The target was the Lar family restriction alleviation protein from Enterobacteriaceae.

Target sequence: MKQSDLPRCPECGNMPEYSLKPNHLGWVWGGIRCPYDHYSVKLNGPASSRAKAEETLAPQWVELVEKVNQEKSA

Starting nanobody, numbered sequentially along the chain: QLQLVESGGGLVQAGGSMRLSCAASGSISGYVLGWHRQAPGKQRELVAAIDDDDGKVDDSVKGRFTISRDNTKNTVYLQMNSLKVEDTAVYYCARIWDYYSDSAAYWGQGTQVTVSS

In silico complex, binder last:
């Protein structure tokens, strides 16, 4: 999922960002974060590529945003 | 805590082959496991890593080393072919679970690999 297609931060409404860093084997570390650090999700371990990292993280960010929005409406 | 025990090292002549084993105390499914090595006077370096789907090796050993796993035996393997004297090191298997981690949460004794000319 492209960064621009990710749900906005449920606190500030800003577009979240992939914050990803490869190591020398091409294994990727990092997460998705709000620019103001209101919310983030992180990989539990490194991903084998940037594409795999994004595939793993995007659903986690979507679930986080949905959970936060549910808590706001309760 | 997942415990990992390295084995399979020894003495081998240059050009030879050797397979290292990393036996886990429990299921390795869902983990990233890595092989690191430390040559005398050098820093420990990650040379291969594997998750449930993919394994990758460092460019310096590409084409010579292969990482694989057997989840039914809870074991990860490092197949080393066309060994060179510069591959001489203590080899460590470790779980990689930290966001910043080239480093492991736990290091075992390792297994010595010595490549003679």
């Amino acid at each position: 999922m492209k960064q621009s297609d990710l749900p906005r931060c449920p606190e500030c409404g800003n577009m979240p960002e992939y914050s990803l860093k490869p190591n020398h084997l091409g294994w990727v570390w990092g997460g998705i974060r709000c620019p103001y650090d209101h919310y983030s999700v992180k990989l539990n371990g490194p991903a084998s590529s940037r594409a795999k990292a994004e595939e793993t993280l995007a659903p986690q960010w979507v679930e986080l945003v949905e959970k936060v929005n549910q808590e706001k409406s309760a | 805590q997942l415990q990992l025990v390295e084995s399979g090292g020894g003495l081998v002549q240059a050009g030879g082959s050797m397979r290292l084993s990393c036996a886990a105390s429990g299921s390795i499914s869902g983990y990233v496991l890595g092989w690191h090595r430390q040559a005398p006077g050098k820093q420990r370096e990650l040379v291969a890593a594997i998750d449930d789907d993919d394994g990758k090796v460092d460019d310096s050993v590409k084409g010579r080393f292969t990482i694989s796993r057997d989840n039914t035996k809870n074991t990860v393997y490092l197949q080393m072919n066309s060994l060179k004297v510069e591959d001489t090191a203590v080899y460590y298997c470790a779980r990689i679970w930290d966001y910043y981690s080239d480093s492991a949460a736990y290091w075992g004794q390792g297994t010595q690999v010595t490549v003679s000319s």

All structures and changes in binding described here were predicted, and none was measured.

The first mutant was I96L+D98P, in the binder's CDR3, where I96 lay against target P46 and D98 had no stable contact. It came out ahead in the prediction and became the current lead. L96 reached target W29 as well as P46, P98 met target N44, and the backbone of binder W97 gained a hydrogen bond to W29. The binder lost the D53 salt bridge to target K52 and the packing of D58 and Y99 against target H24 and W29, respectively. A better-fitting hydrophobic side chain, a stiffer loop or both may have outweighed those losses.

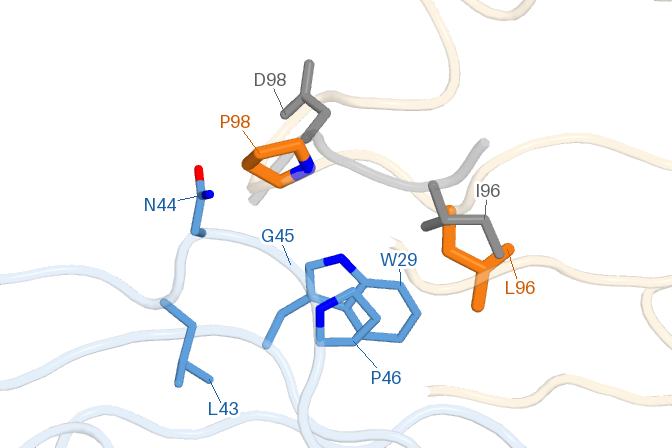
I96L+D98P near target W29, N44 and P46, with old side chains in gray, new ones in orange and target residues in blue. Dashes in these pictures mark polar contacts in a single prediction; only those that persist from model to model count as bonds in the text.

I50V+Y100M changed a CDR2 residue that grazed target W27 and a CDR3 residue with no consistent contact. The prediction put it about level with the current lead, which was kept. V50 still only grazed W27, and a new hydrogen bond from the M100 backbone to target W29 brought no evident benefit.

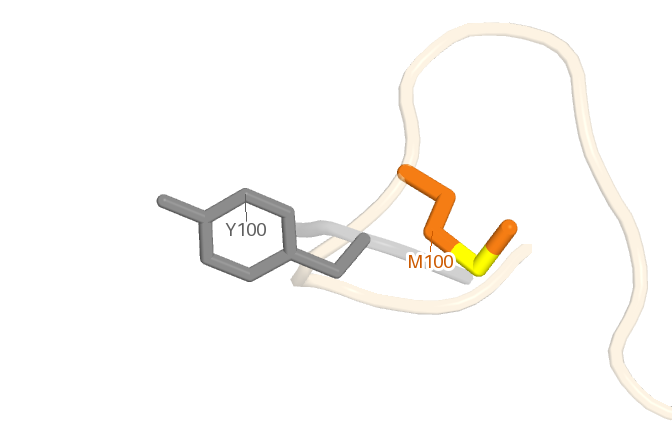
The Y100M site, with no target residue near enough to be drawn.

In CDR2, D51T+D58L replaced D51, which rested on target W27, and D58, which hydrogen-bonded to target H24 and touched L25. This mutant came out far behind, with no reliably predicted pose. Leucine's side chain cannot hydrogen-bond to histidine, a plausible cost, although D51T may also have contributed.

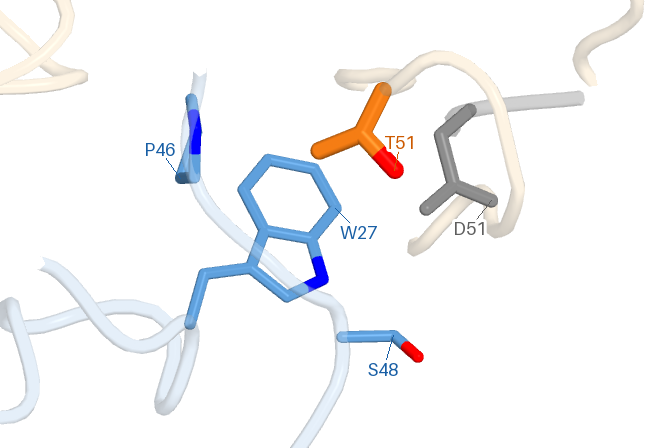
D51T beside target W27, P46 and S48.

A49F+D58W put aromatic rings in place of A49, which sat against target W27, and D58, the partner of target H24. It fell far behind the current lead in the prediction and could not be placed with confidence. The rings may have been too bulky for these sites, and the carboxylate that bonded to H24 was again missing.

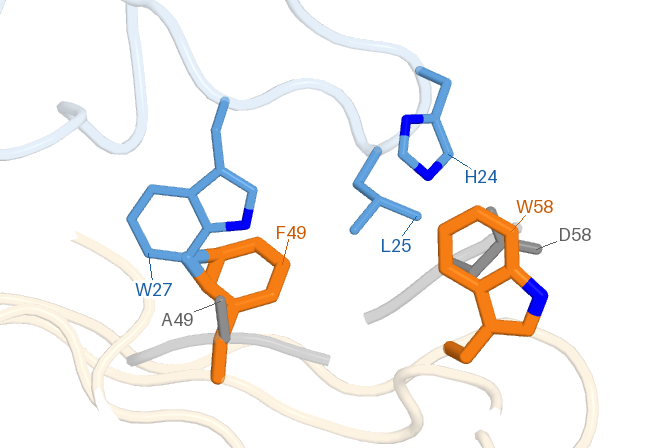
A49F+D58W with target H24, L25 and W27.

D58I+P98E altered the same aspartate along with the CDR3 proline lying against target N44. The prediction left it far behind, without a dependable pose. Loss of the H24 hydrogen bond, a more flexible CDR3 or both could have been responsible.

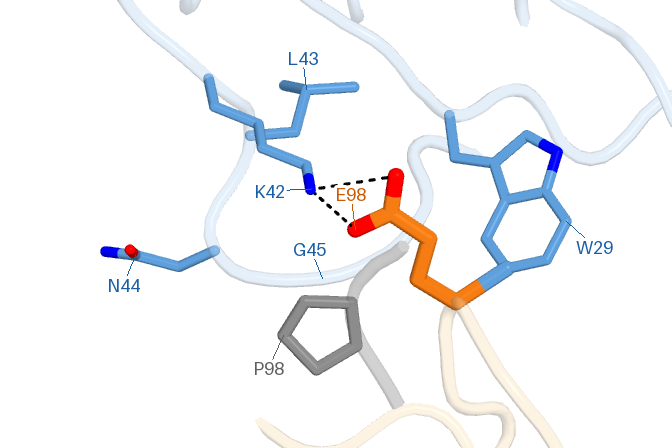
P98E near target W29, K42 and N44.

In I50F+L96Y, the original binder residues brushed target W27 (I50) and nestled against target W29 and P46 (L96). The pair came out far behind, and no trustworthy complex was modelled. Tyrosine may not have fitted the space that leucine filled, or phenylalanine may have distorted CDR2.

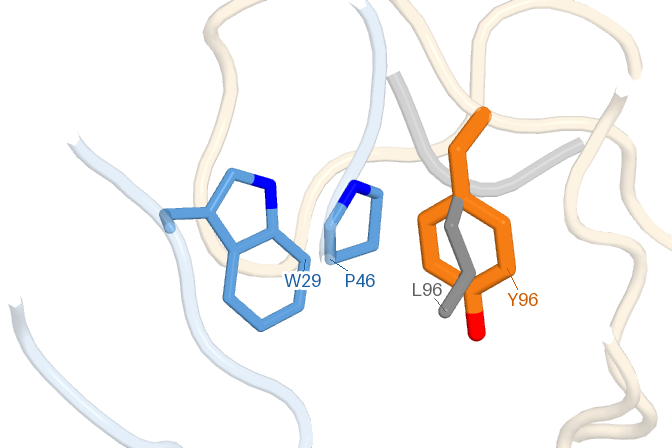
L96Y, overlaid on the earlier design's pose, with target W29 and P46.

A49D+D54E changed the alanine beside target W27 and the aspartate that touched and hydrogen-bonded to target S48. In the prediction it landed far behind, its placement uncertain. Burying a charge against the tryptophan ring would probably be costly, and the longer glutamate may have been poorly spaced for S48.

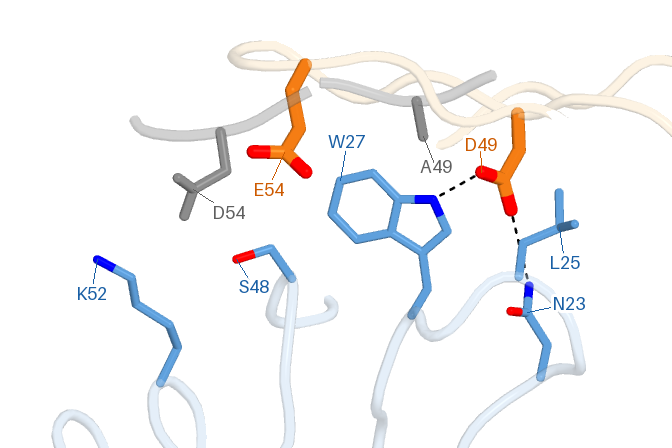
A49D+D54E with target L25, W27, S48 and K52.

V57Y+W97P replaced V57 of CDR2, in faint contact with target L25, and W97 of CDR3, whose backbone hydrogen-bonded to target W29. The mutant came out ahead in the prediction, and both mutations joined the current lead. Y57 remained marginal and P97 kept the backbone bond. Binder K56 now touched target G26 and L96 reached target W27, while binder D58 and P98 eased away from target L25 and N44, respectively. Consecutive prolines may have held CDR3 in a favorable shape, though the two mutations were not tested separately.

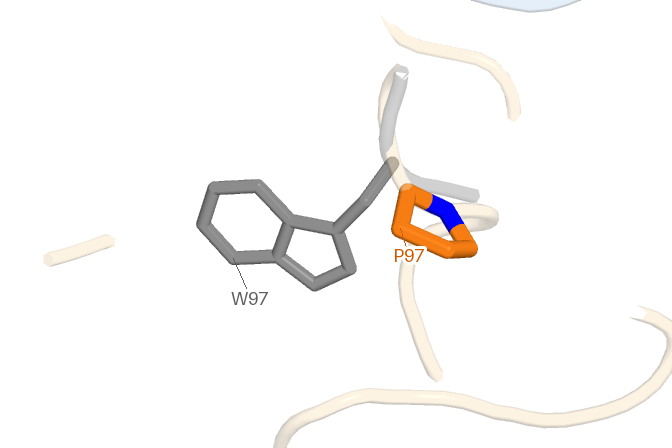
The W97P site, with no target residue within drawing distance.

A49L+K56F involved the alanine against target W27 and a lysine that lay along target G26, W27 and S48 while hydrogen-bonding to the S48 backbone. It came out far behind the current lead, with no credible predicted pose. Phenylalanine lacks lysine's flexibility and its hydrogen-bonding tip, and leucine may have crowded W27.

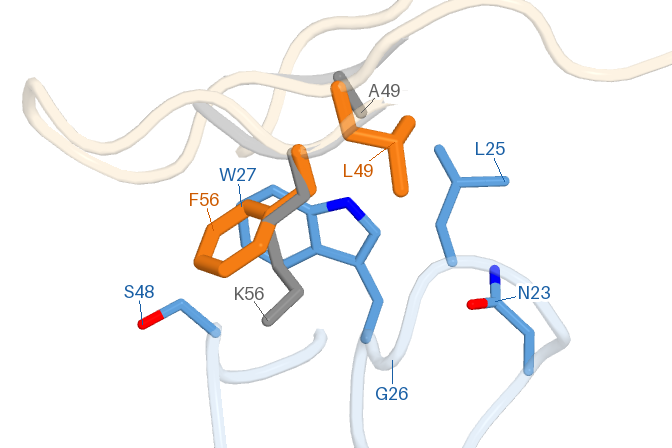
A49L+K56F, overlaid on the earlier design's pose, with target G26, W27 and S48.

A49V+K56N+Y57W+L96N changed binder A49, K56 and L96, all in contact with target W27, plus Y57 at the edge of target L25. The prediction placed it far behind and left its pose unresolved. The short, polar asparagines probably removed nonpolar surface around W27, but no single mutation could be blamed.

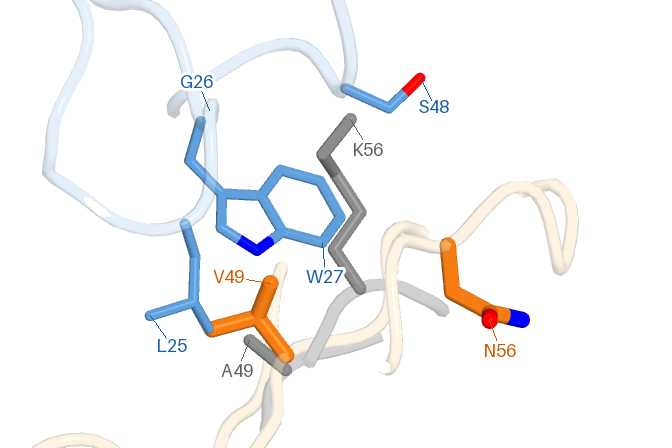
K56N and A49V, superposed on the earlier design's pose, with target L25, G26, W27 and S48.

P97G+Y100P replaced the proline whose backbone bonded to target W29 and a tyrosine that, in the current lead, touched target K21, N23 and W29. The predicted result was roughly a tie, and the mutant was not adopted. G97 kept the backbone bond and P100 still touched W29. Binder D51 gained a hydrogen bond to target S48, and D53 and D54 formed salt bridges with target K52. These gains may have been offset by losing the backbone bond from binder L46 to target H24 and the packing of D54 and L96 against target S48 and W27, respectively.

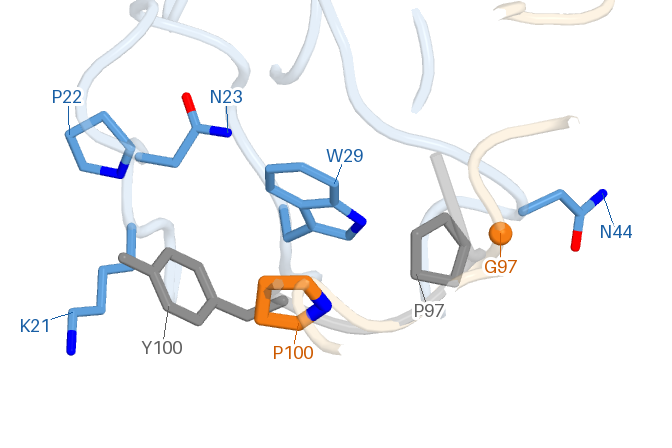
P97G+Y100P with target K21, N23, W29 and N44.

L96W+Y99M altered the leucine set among target W27, W29 and P46 and a tyrosine whose backbone bonded to W29. This mutant trailed far behind in the prediction, with no firm placement. As with tyrosine earlier, a large ring may have overfilled position 96, although neither was tested alone.

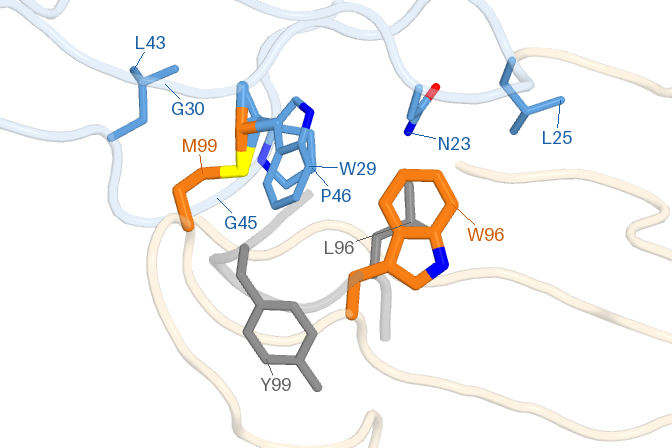
L96W+Y99M near target W29, G45 and P46.

V32W+K56N changed the CDR1 valine touching target W27 and P46, together with the lysine bonded to the target S48 backbone. It too came out far behind and lacked a reliable model. Tryptophan may have been too large for the valine's site, and asparagine too short to reproduce the lysine's contacts.

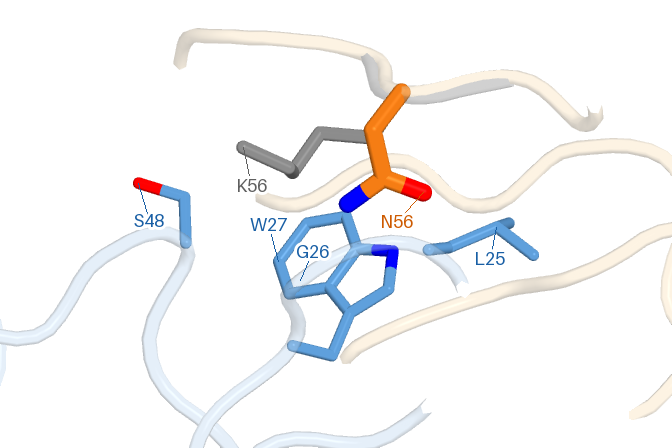
K56N, overlaid on the earlier design's pose, with target G26, W27 and S48.

V32G+P98K+Y99R+S101D removed that valine's side chain and added charges to CDR3. Binder P98 had skimmed target W29 and L43 to G45, Y99 had bonded to W29 through its backbone, and S101 had brushed W29. The mutant was far behind in the prediction, with no settled pose. Lost packing at position 32 and a less constrained CDR3 were both plausible causes.

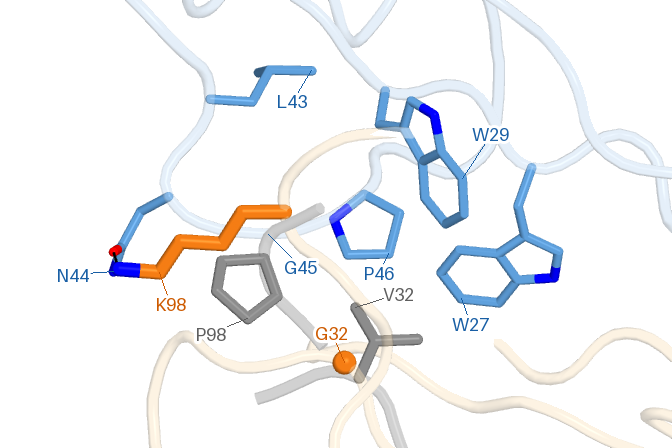
P98K and V32G with target W27, W29, N44 and P46.

D51N+K56R+P97W+P98D replaced two CDR2 residues lying on target W27 and both CDR3 prolines near target W29. The prediction put it far behind and gave no dependable contacts. The CDR2 mutations were chemically mild but may have upset a close fit, while removing the prolines probably loosened CDR3.

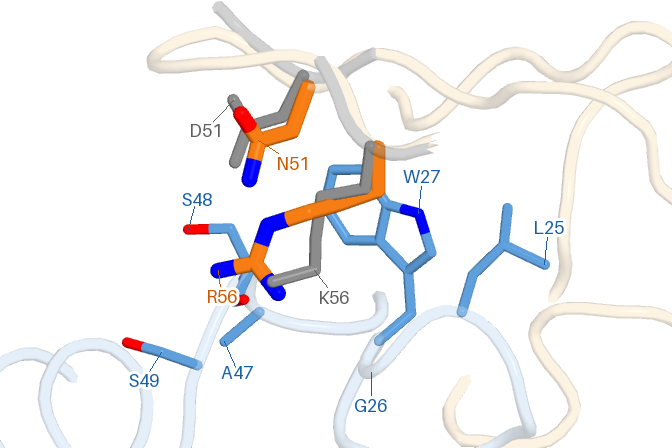
K56R and D51N, superposed on the earlier design's pose, with target G26, W27 and S48.

D51F+D54S exchanged the aspartates that contacted target W27 and S48, respectively. It came out far behind, and its modelled position was unreliable. Phenylalanine may have had too little room beside W27, and serine may have fallen short of the S48 hydrogen bond.

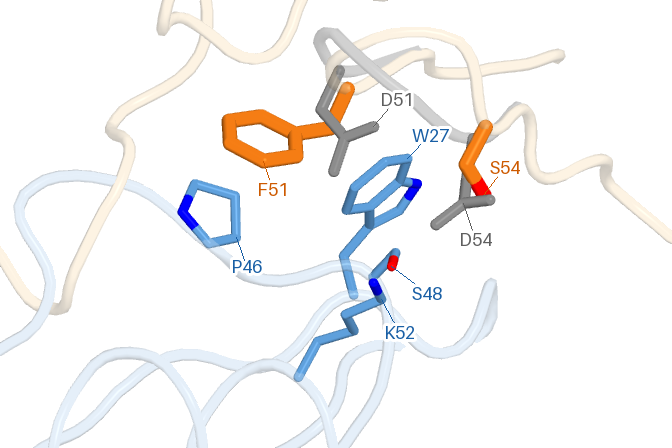
D51F+D54S, overlaid on the earlier design's pose, with target W27, P46, S48 and K52.

Y31L+P97D+P98D+S101G changed a CDR1 tyrosine without stable contacts, the proline bonded to target W29, and two residues that grazed W29. The mutant fell far behind in the prediction. Here a pose was obtained, in which L31 made no steady contact, D97 and G101 touched the target only lightly, and the D98 backbone bonded to W29. Binder Y99 lost its backbone bond to W29, and Y100 came away from target N23 and W29. This suggested that CDR3 had shifted, perhaps because adjacent negative charges had replaced the prolines.

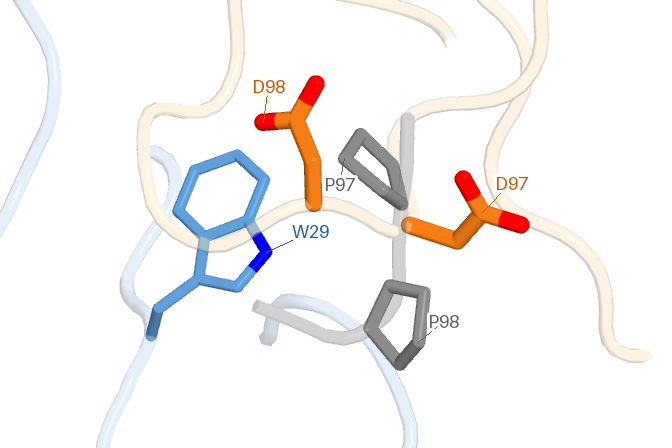
P97D and P98D beside target W29, with the old binder overlaid on the new pose.

In I50V+D53E+G55A+S101G, binder I50 and S101 had only brushed target W27 and W29, respectively, while D53 and G55 had no persistent contact. It came out ahead in the prediction and became the current lead. E53 formed a salt bridge with K52 on a target helix, and the backbones of binder P98 and target G45 became hydrogen-bonded, although binder Y99 lost its bond to W29. V50 stayed marginal, and A55 and G101 had no steady partners. Glutamate's longer reach offered the simplest explanation, but D53E was not tested alone.

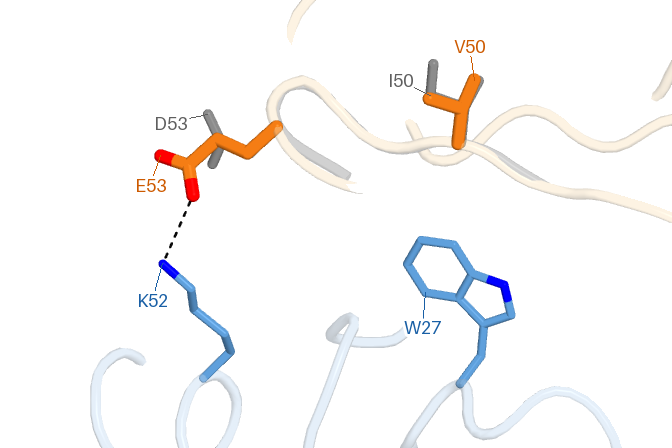
D53E and I50V with target W27 and K52.

D51Y+D58S replaced the aspartate against target W27 and the one hydrogen-bonded to target H24. The prediction put it far behind the current lead, with no convincing pose. Tyrosine may have crowded W27, and serine may have been too short to reach H24.

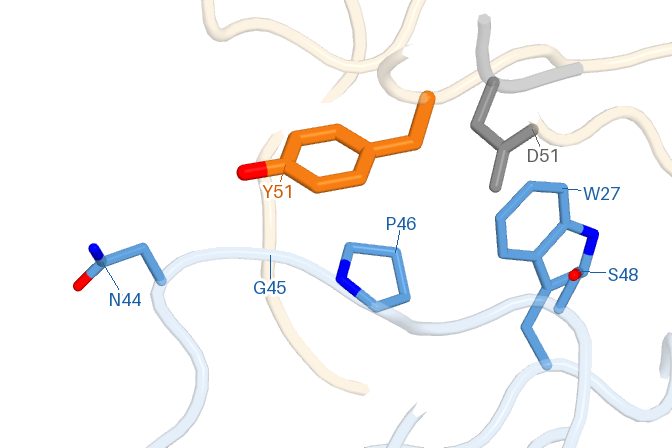
D51Y near target W27, P46 and S48.

The best design overall was I50V+D53E+G55A+V57Y+I96L+W97P+D98P+S101G. It came out far ahead of the starting nanobody in the prediction, and its interface was modelled with moderate confidence.

Final sequence: QLQLVESGGGLVQAGGSMRLSCAASGSISGYVLGWHRQAPGKQRELVAAVDDEDAKYDDSVKGRFTISRDNTKNTVYLQMNSLKVEDTAVYYCARLPPYYGDSAAYWGQGTQVTVSS

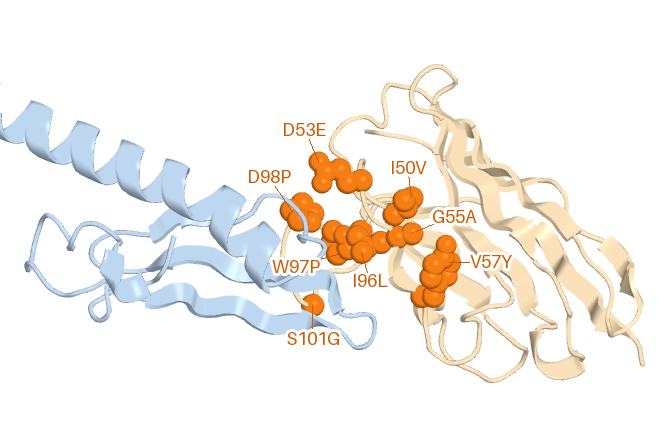
The final complex, with the target in pale blue, the binder in pale orange and side chains that differ from the start as orange spheres.

For this target, the predictions favored modestly sized side chains around its W27, W29 and P46, supplied by binder V32, A49, D51 and L96. Around that core they favored polar groups of suitable reach: K56 and D54 for target S48, E53 for target K52, and D58 with the framework L46 backbone for target H24. In CDR3, the preferred design presented the backbones of P97 and P98 to target W29 and G45, with Y99 against target K42 and Y100 against target K21 and W29. Positions 97 and 100 allowed some variation, as glycine at 97 and methionine or proline at 100 appeared in mutants that drew level.

The predictions disfavored every mutant that enlarged A49, put an aromatic or polar residue at 96, replaced P98 with a charged residue, or substituted V32, D51, D54, K56 or D58. Because mutations always came in combination, these preferences were inferred for individual positions. Taken together, they favored preserving the close fit around the target's tryptophans and the hydrogen bonds beside it, while seeking gains in CDR3 shape and in charge pairing at the edge of the interface.